The target is elongation factor P from Sphingomonadales, with the sequence: MPILVAAVCLAAPAPALSQSGAPLTTLPVGRYQCSLPGDAGGAAWVPIEELRFSIKNASRYLSPQGDGTYLMRGKELVFTRGPLKDQRFQRMGTSILRKIGVDGSLSRLRCVRTGPLQ

The starting design is an 80-residue helical minibinder, with the sequence: QLLREEMATIFLSFLKAAKGKSKKERKKLRKEYEKDLTKEERKELRKNGKDIYREYKPQYEKVEGDEGEELEKDVELLMQ

Structure prediction before any mutation:
């Protein structure tokens, strides 16, 4: 009896995206550093300097390339003005973010709060 | 709608930071917020701030008694 082996590639579920109407919140004030996982045998995390930012009061952020604003709806951060405009992140914990790719999936890029404002 | 949510977030951020603070500390905090606002944001708060605050007020943590009344006055001062 022939056995037909069908390879079913299950698409990874898309992460939950921010919905209109989710409650407004704030991201903890402080400095954030973003990184990707490193290669085996190297550093565990490799910094991505252009995504470095500080979260300020009043829905504001600062980056090396300039300042702007953000919104937090539920667990989704979106930068709304400035050099990081339109980049989106999902909050994974108190001070941990994962970048949301243009296709809506979570990437391996992680940003963490590293300290208070300077 | 985006600008309104940004202004509502300013109120949320201020209320969280101001809760439990003295009058002097809250005035200093207000000055810091005013320093960070753009001319366009100041104009938007003066024009629409009361309506925006009222619309989003159910989402903010309620503060009872005299402290709550004082925080309301501080929020109004941000709109000037």

The site on the target spans strands bearing Asn57, Arg60, Thr69, Leu71, Arg73, Thr80 and Arg81, together with loops at Pro23 to Thr26 and Ala58 to Ser59. It thus mixes nonpolar surface with hydroxyl groups and positive charges. All structures and binding effects here are computed rather than measured, and may be mistaken. Each round modifies the best design so far, called the template.

In the first round, binder Leu12 changes to Met and Gln59 to Glu, and binding would probably be compromised. In helix 1, Met12 keeps the leucine's packing against target Leu24 and Thr25 but loses Thr26. In helix 3, Glu59 gives up the glutamine's contact with target Pro23 and its hydrogen bond to the Leu24 backbone. Either loss could outweigh the contacts gained elsewhere.

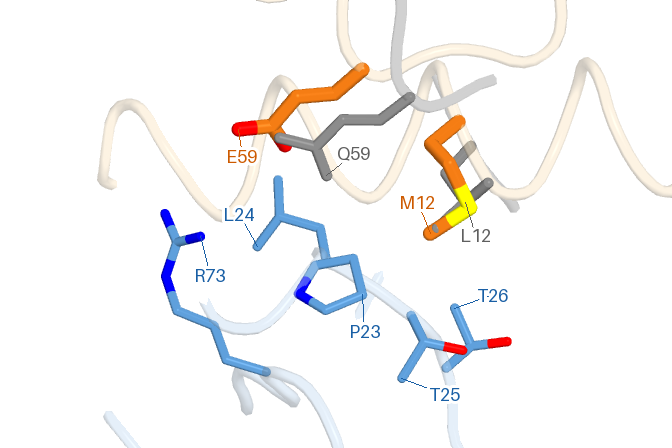
Leu12 to Met and Gln59 to Glu, with old side chains gray, new ones orange, and target Pro23 to Thr26 and Arg73 blue. Only one of the repeated predictions is pictured each time, with dashes for its possible hydrogen bonds; only those that persist from model to model count as bonds in the text.

Given Glu6 to Asp and Ile10 to Met, both in helix 1, the variant is expected to fall far short of the template. Binder Glu6 hydrogen bonds to target Thr69 and Thr80, lies against Leu71 and forms a salt bridge with Arg81, while binder Ile10 rests on target Ala58. The variant cannot be placed reliably. Aspartate keeps the charge but may be too short to reach the same partners.

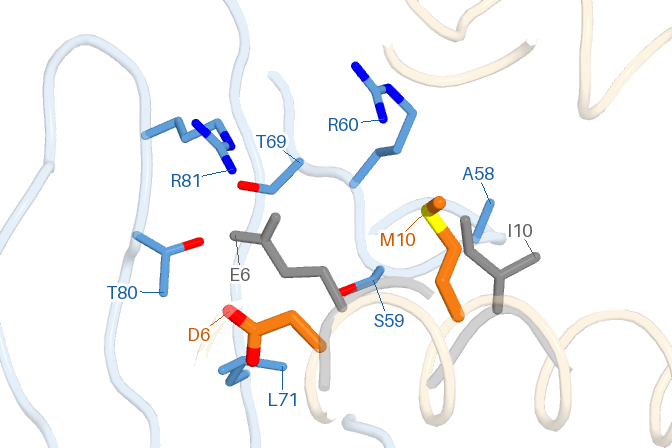
Glu6 to Asp and Ile10 to Met, overlaid on the template near target Ala58, Thr69, Thr80 and Arg81.

The predicted effect of Glu5 to Tyr with Ser13 to Val is strongly detrimental, and no dependable binding arrangement emerges. Tyrosine cannot reproduce the salt bridge from binder Glu5 to target Arg73, and valine lacks the hydroxyl that binder Ser13 offers the backbone of target Ala58. Either helix 1 substitution could be responsible.

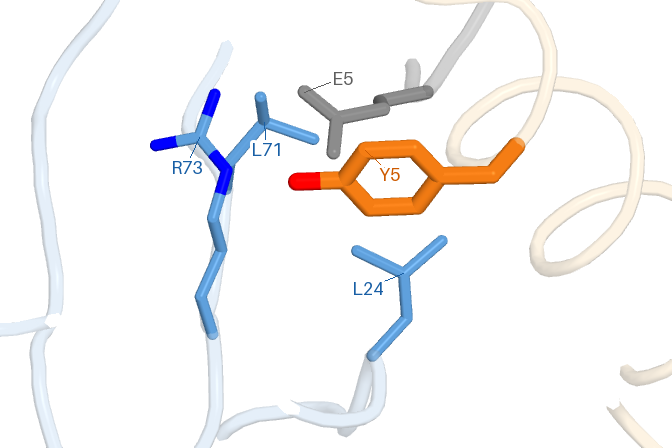
Glu5 to Tyr, overlaid on the template beside target Leu24, Leu71 and Arg73.

If Glu6 to Asp were paired with Gln59 to Arg, binding would probably be much weaker. Again the binder's position is uncertain. The shortened acid recurs, which casts suspicion on it, although arginine might also disrupt the glutamine's fit against target Pro23 and Leu24.

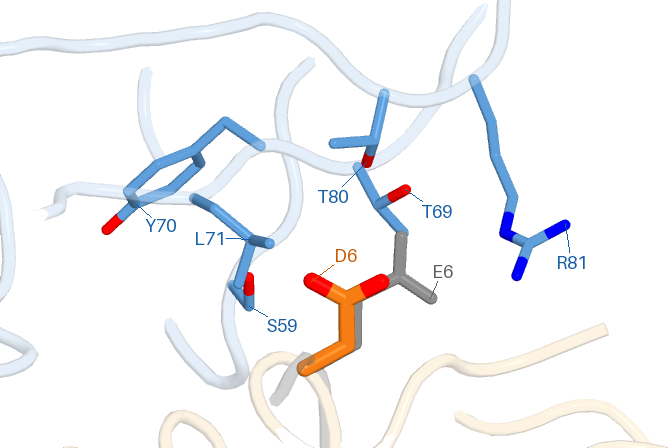
Glu6 to Asp, overlaid on the template among target Thr69, Leu71, Thr80 and Arg81.

With Thr9 to Tyr and Glu41 to Gln, the variant is expected to bind far less well, and its placement is unresolved. Binder Thr9 sits against target Ser59, where an aromatic ring may not fit. In helix 3, glutamine removes the charge that pairs binder Glu41 with target Arg60.

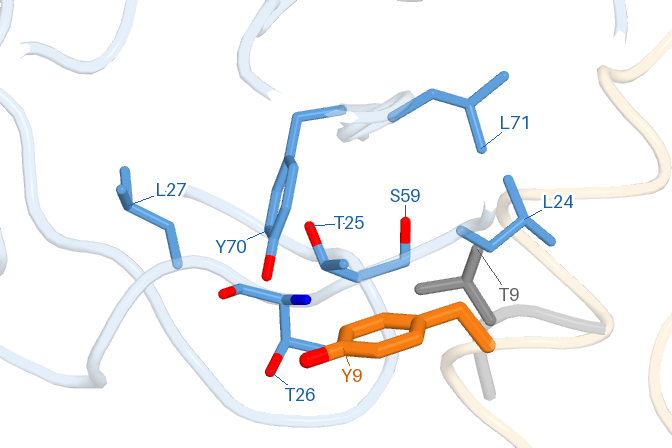
Thr9 to Tyr, overlaid on the template near target Leu24, Ser59 and Leu71.

The computed effect of Leu2 to Ile alone is severely detrimental. Binder Leu2 has no persistent target contact, so the contacts do not explain why the variant lacks a well-defined complex.

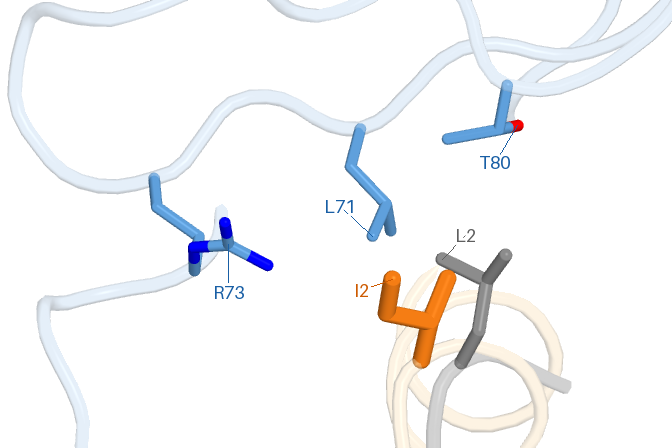
Leu2 to Ile near target Leu71, Arg73 and Thr80.

If Leu77 were changed to Ala, binding would probably improve. Neither side chain at this helix 4 position holds a contact with the target. Elsewhere, binder Ser13 gains packing against target Ala58, while binder Leu12 loses target Thr26 and binder Asp36 loses its salt bridge to target Lys56. The benefit is presumably indirect. Ala77 enters the template.

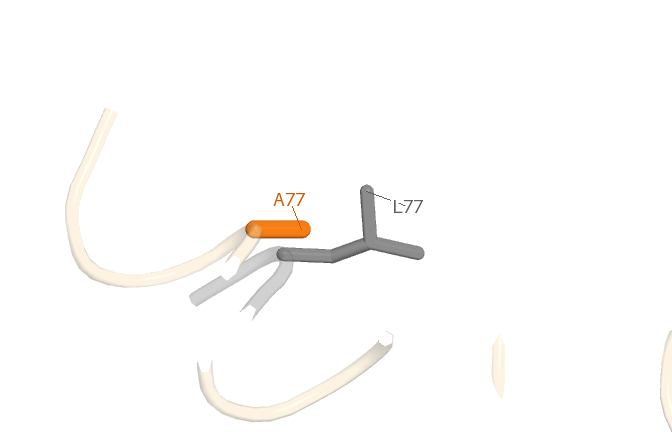
Leu77 to Ala, with no target residue close enough to show.

Given Leu2 to Ile and Ala17 to Asn, the variant is expected to fall well below this new template. Binder Asn17 adds a hydrogen bond to target Asn57, while position 2 loses a glancing contact with target Leu71. These small changes hardly account for the result, but they show that an added hydrogen bond need not improve a design.

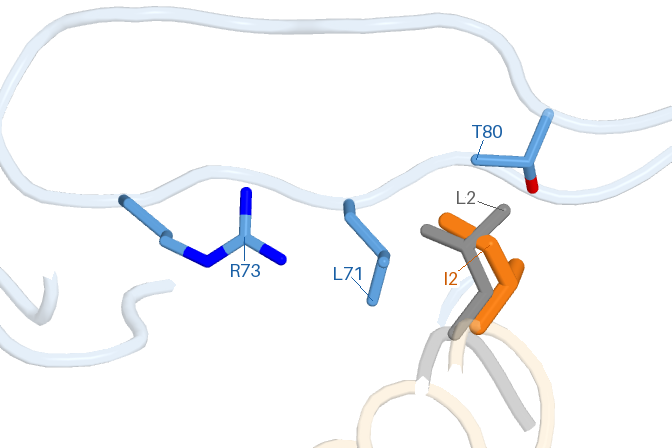
Leu2 to Ile beside target Leu71, Arg73 and Thr80.

The modelled effect of Ile10 to Phe with Met79 to Ile is favorable. Binder Ile10 now only grazes target Ala58, whereas the larger phenylalanine settles against it. Binder Leu2 and Glu6 also gain packing against target Thr80 and Thr69, respectively. Position 79 in helix 4 makes no lasting contact, so the ring is the likelier contributor, although it is not tested alone. Both substitutions are carried forward.

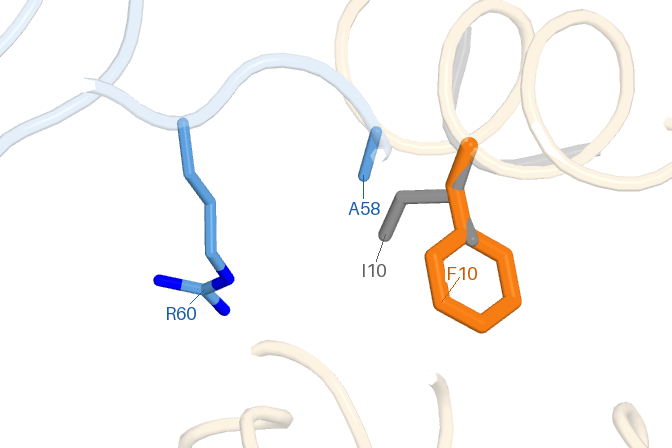
Ile10 to Phe beside target Ala58 and Arg60.

If Leu12 to Tyr and Leu37 to Phe were made, binding would probably suffer greatly. Binder Tyr12 extends from target Thr25 onto Thr26, and a template hydrogen bond from binder Lys16 to Thr26 disappears, perhaps because the ring displaces the lysine. Binder position 37, in a loop, only brushes target Arg60 with either side chain.

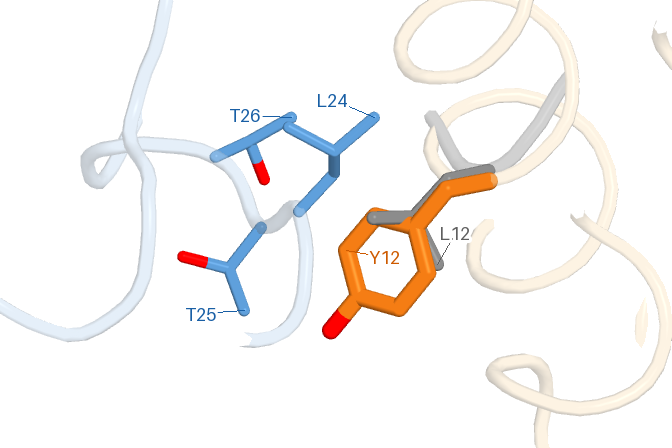
Leu12 to Tyr beside target Leu24, Thr25 and Thr26.

With Glu6 to Met and Leu12 to Val, predicted binding falls far short of the template's. Binder Met6 still touches target Thr69 but loses Leu71, and it cannot supply the carboxylate's hydrogen bonds or its salt bridge to Arg81. The shorter Val12 loses target Thr25. The binder's Lys16 hydrogen bond and Ser13 packing also go, so the losses run along helix 1.

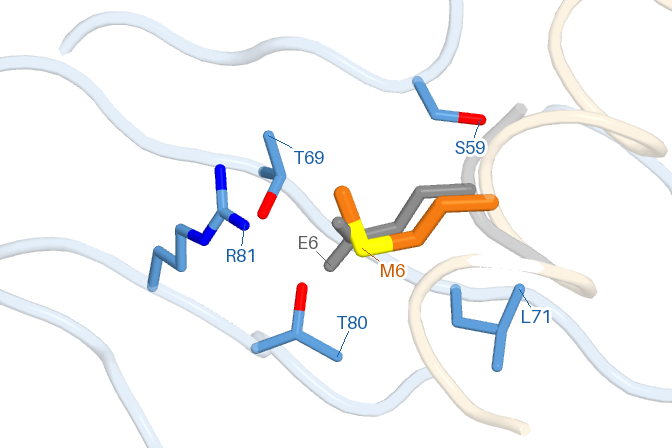
Glu6 to Met among target Thr69, Leu71, Thr80 and Arg81.

The expected effect of Leu3 to Asn with Leu12 to Arg is strongly detrimental, leaving no trustworthy model of the complex. Binder Leu3 only skims target Arg81, while binder Leu12 rests on target Thr25. Asparagine may weaken helix 1, and arginine brings positive charge toward an already basic site.

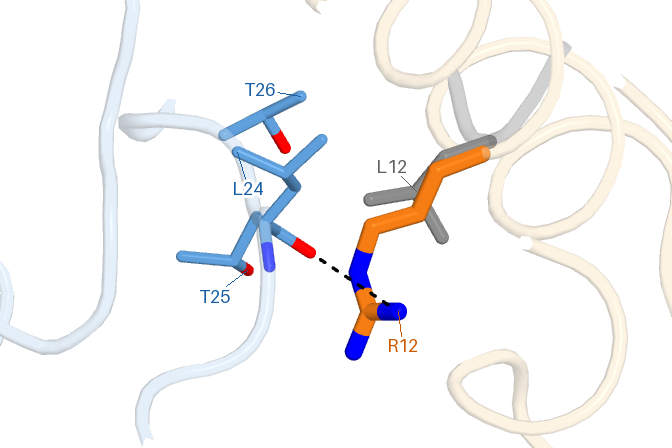
Leu12 to Arg, overlaid on the template beside target Leu24, Thr25 and Thr26.

If Ala8 were changed to Asn, binding would probably be badly compromised. The larger side chain presses against target Leu24, which alanine scarcely reaches. Meanwhile, binder Tyr56, Gln59 and Glu6 lose their packing against target Leu24, Pro23 and Leu71, respectively. This single substitution suggests that a small residue at position 8 leaves room for the rest of the interface to close.

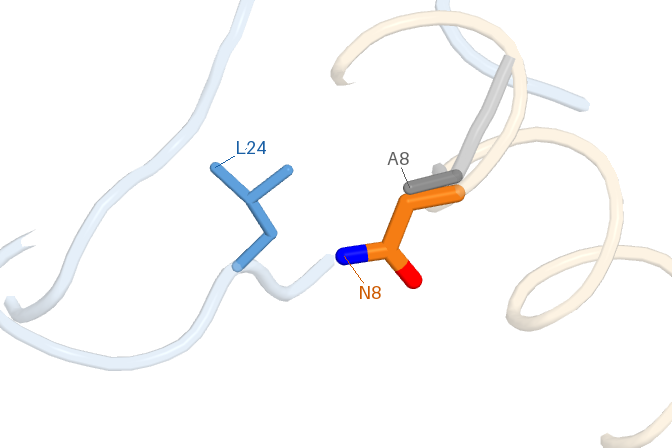
Ala8 to Asn beside target Leu24.

Given Thr9 to Ile and Lys28 to Glu, the variant is expected to trail the template by a wide margin. Binder Ile9 keeps target Ser59 and adds Leu24 and Leu71, but binder Glu6 loses its own contact with Leu71, which suggests crowding. The charge reversal at position 28 in helix 2 involves no stable target contact, yet could affect the binder's fold.

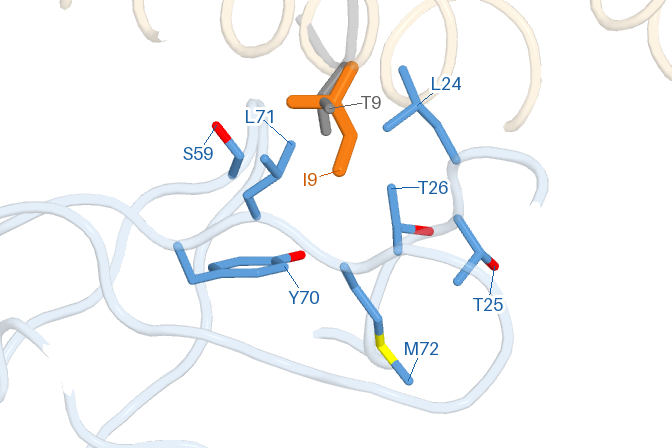
Thr9 to Ile near target Leu24, Ser59 and Leu71.

The predicted effect of Leu3 to Trp is detrimental. Like leucine, tryptophan makes only marginal contact with target Arg81, and binder Leu12 and Gln59 actually gain packing against target Leu24. The contacts leave this decline unexplained.

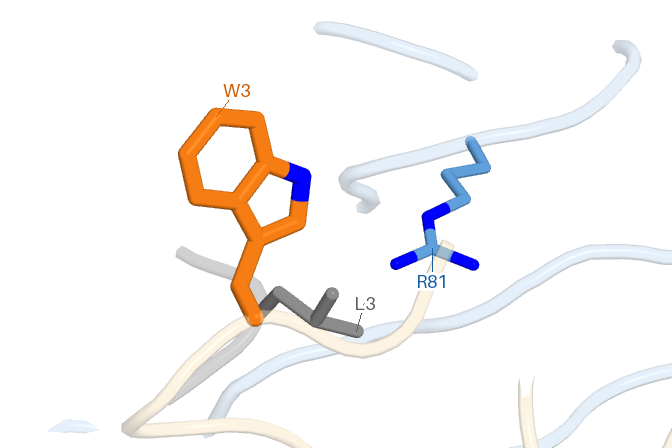
Leu3 to Trp beside target Arg81.

If Glu6 were changed to Arg, binding would probably weaken. Arginine finds hydrogen bonds to target Ser59 and the Ala58 backbone, but abandons those to Thr69 and Thr80 along with the Arg81 salt bridge. It also puts positive charge near target Arg60, so the new bonds appear to be incomplete compensation.

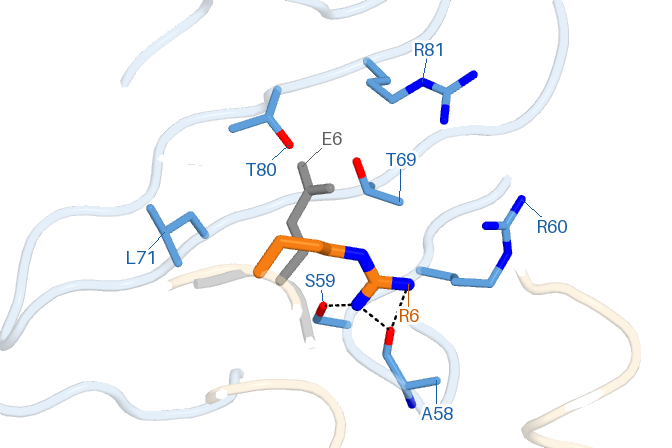
Glu6 to Arg among target Ala58, Ser59, Arg60, Thr69 and Arg81.

Given Leu2 to Ile and Tyr56 to Phe, the variant is expected to surpass the template. Binder Ile2 preserves the contact with target Thr80, and Phe56 in helix 3 still lies against target Leu24, so that packing needs no hydroxyl. Binder Glu41 gains a salt bridge to target Arg81, while binder Glu6 loses packing against target Thr69. Since Ile2 is unfavorable alone in the starting design, Phe56 or the intervening substitutions may alter its effect. Both Ile2 and Phe56 join the template.

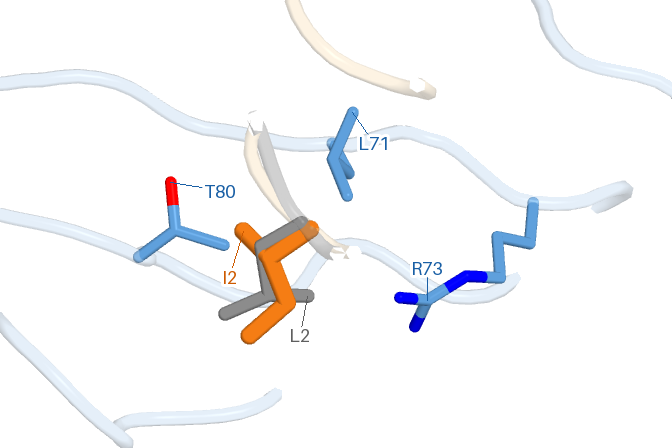
Leu2 to Ile alongside target Leu71, Arg73 and Thr80.

The computed effect of Tyr33 to Met with Asp36 to Tyr, both in helix 2, is strongly detrimental. Binder Met33 keeps target Ala58 but loses Asn57. Binder Tyr36 spreads over target Lys56, Asn57, Ala58 and Arg60, yet its backbone no longer hydrogen bonds to Arg60, and binder Ser13 loses packing against Ala58. The broader coverage may come at the cost of fit and of a negative charge near the arginine.

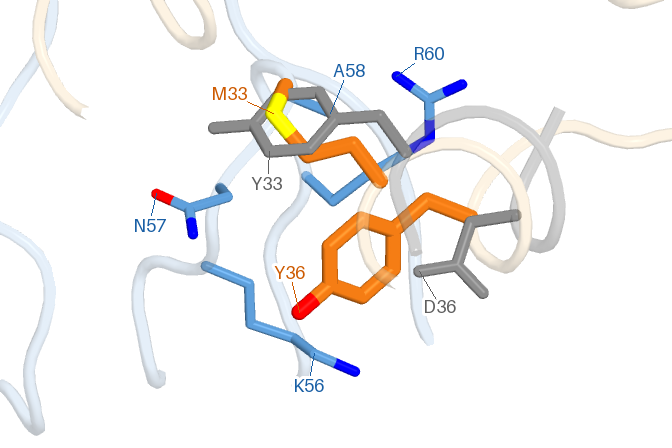
Asp36 to Tyr and Tyr33 to Met beside target Lys56, Asn57, Ala58 and Arg60.

If Leu12 to His and Tyr33 to Ala were made, binding would probably be greatly reduced. Binder His12 adds contact with target Thr26 and a hydrogen bond to the Leu24 backbone, but binder Ala33 cannot reach target Asn57 or Ala58. Both variants lacking Tyr33 fare poorly, which points to a role for its ring, although neither isolates it.

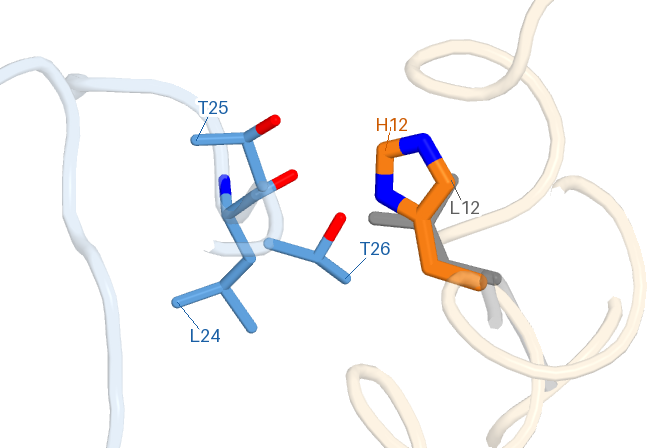
Leu12 to His beside target Leu24, Thr25 and Thr26.

The best design carries Leu2 to Ile, Ile10 to Phe, Tyr56 to Phe, Leu77 to Ala and Met79 to Ile. Its interface is modelled with confidence, and it is predicted to bind far better than the starting design. Its sequence is: QILREEMATFFLSFLKAAKGKSKKERKKLRKEYEKDLTKEERKELRKNGKDIYREFKPQYEKVEGDEGEELEKDVEALIQ

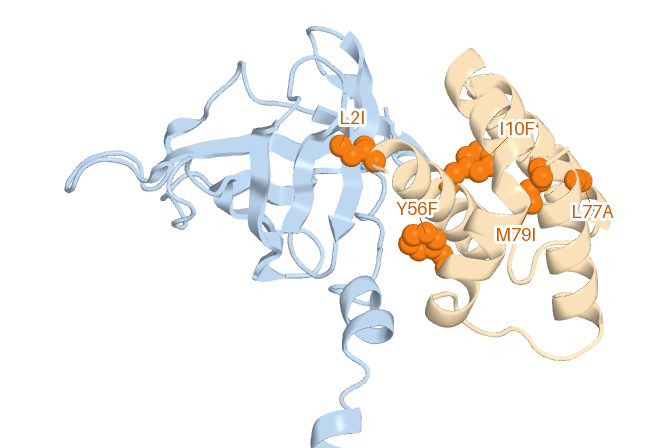
The final complex, with the target pale blue, the binder pale orange and the substituted side chains as orange spheres.

Against this target, the predictions favor a binder whose acidic side chains meet the target's arginines: Glu5 at Arg73, Glu41 at Arg60 and Arg81, and Glu6 at Arg81, with enough reach to hydrogen bond to Thr69 and Thr80. They favor aromatic packing from binder Phe10 and Tyr33 around target Ala58, and from binder Phe56 on target Leu24. Binder Leu12 supplies aliphatic packing, while Ser13, Lys16, Gln59 and the Asp36 backbone supply hydrogen bonds. Many of these preferences rest on paired substitutions or modelled contacts alone. The predictions argue against shortening, neutralizing or reversing the acid at position 6, enlarging Ala8 or Thr9, and replacing Leu12 or Tyr33, even when the new side chain makes contacts of its own.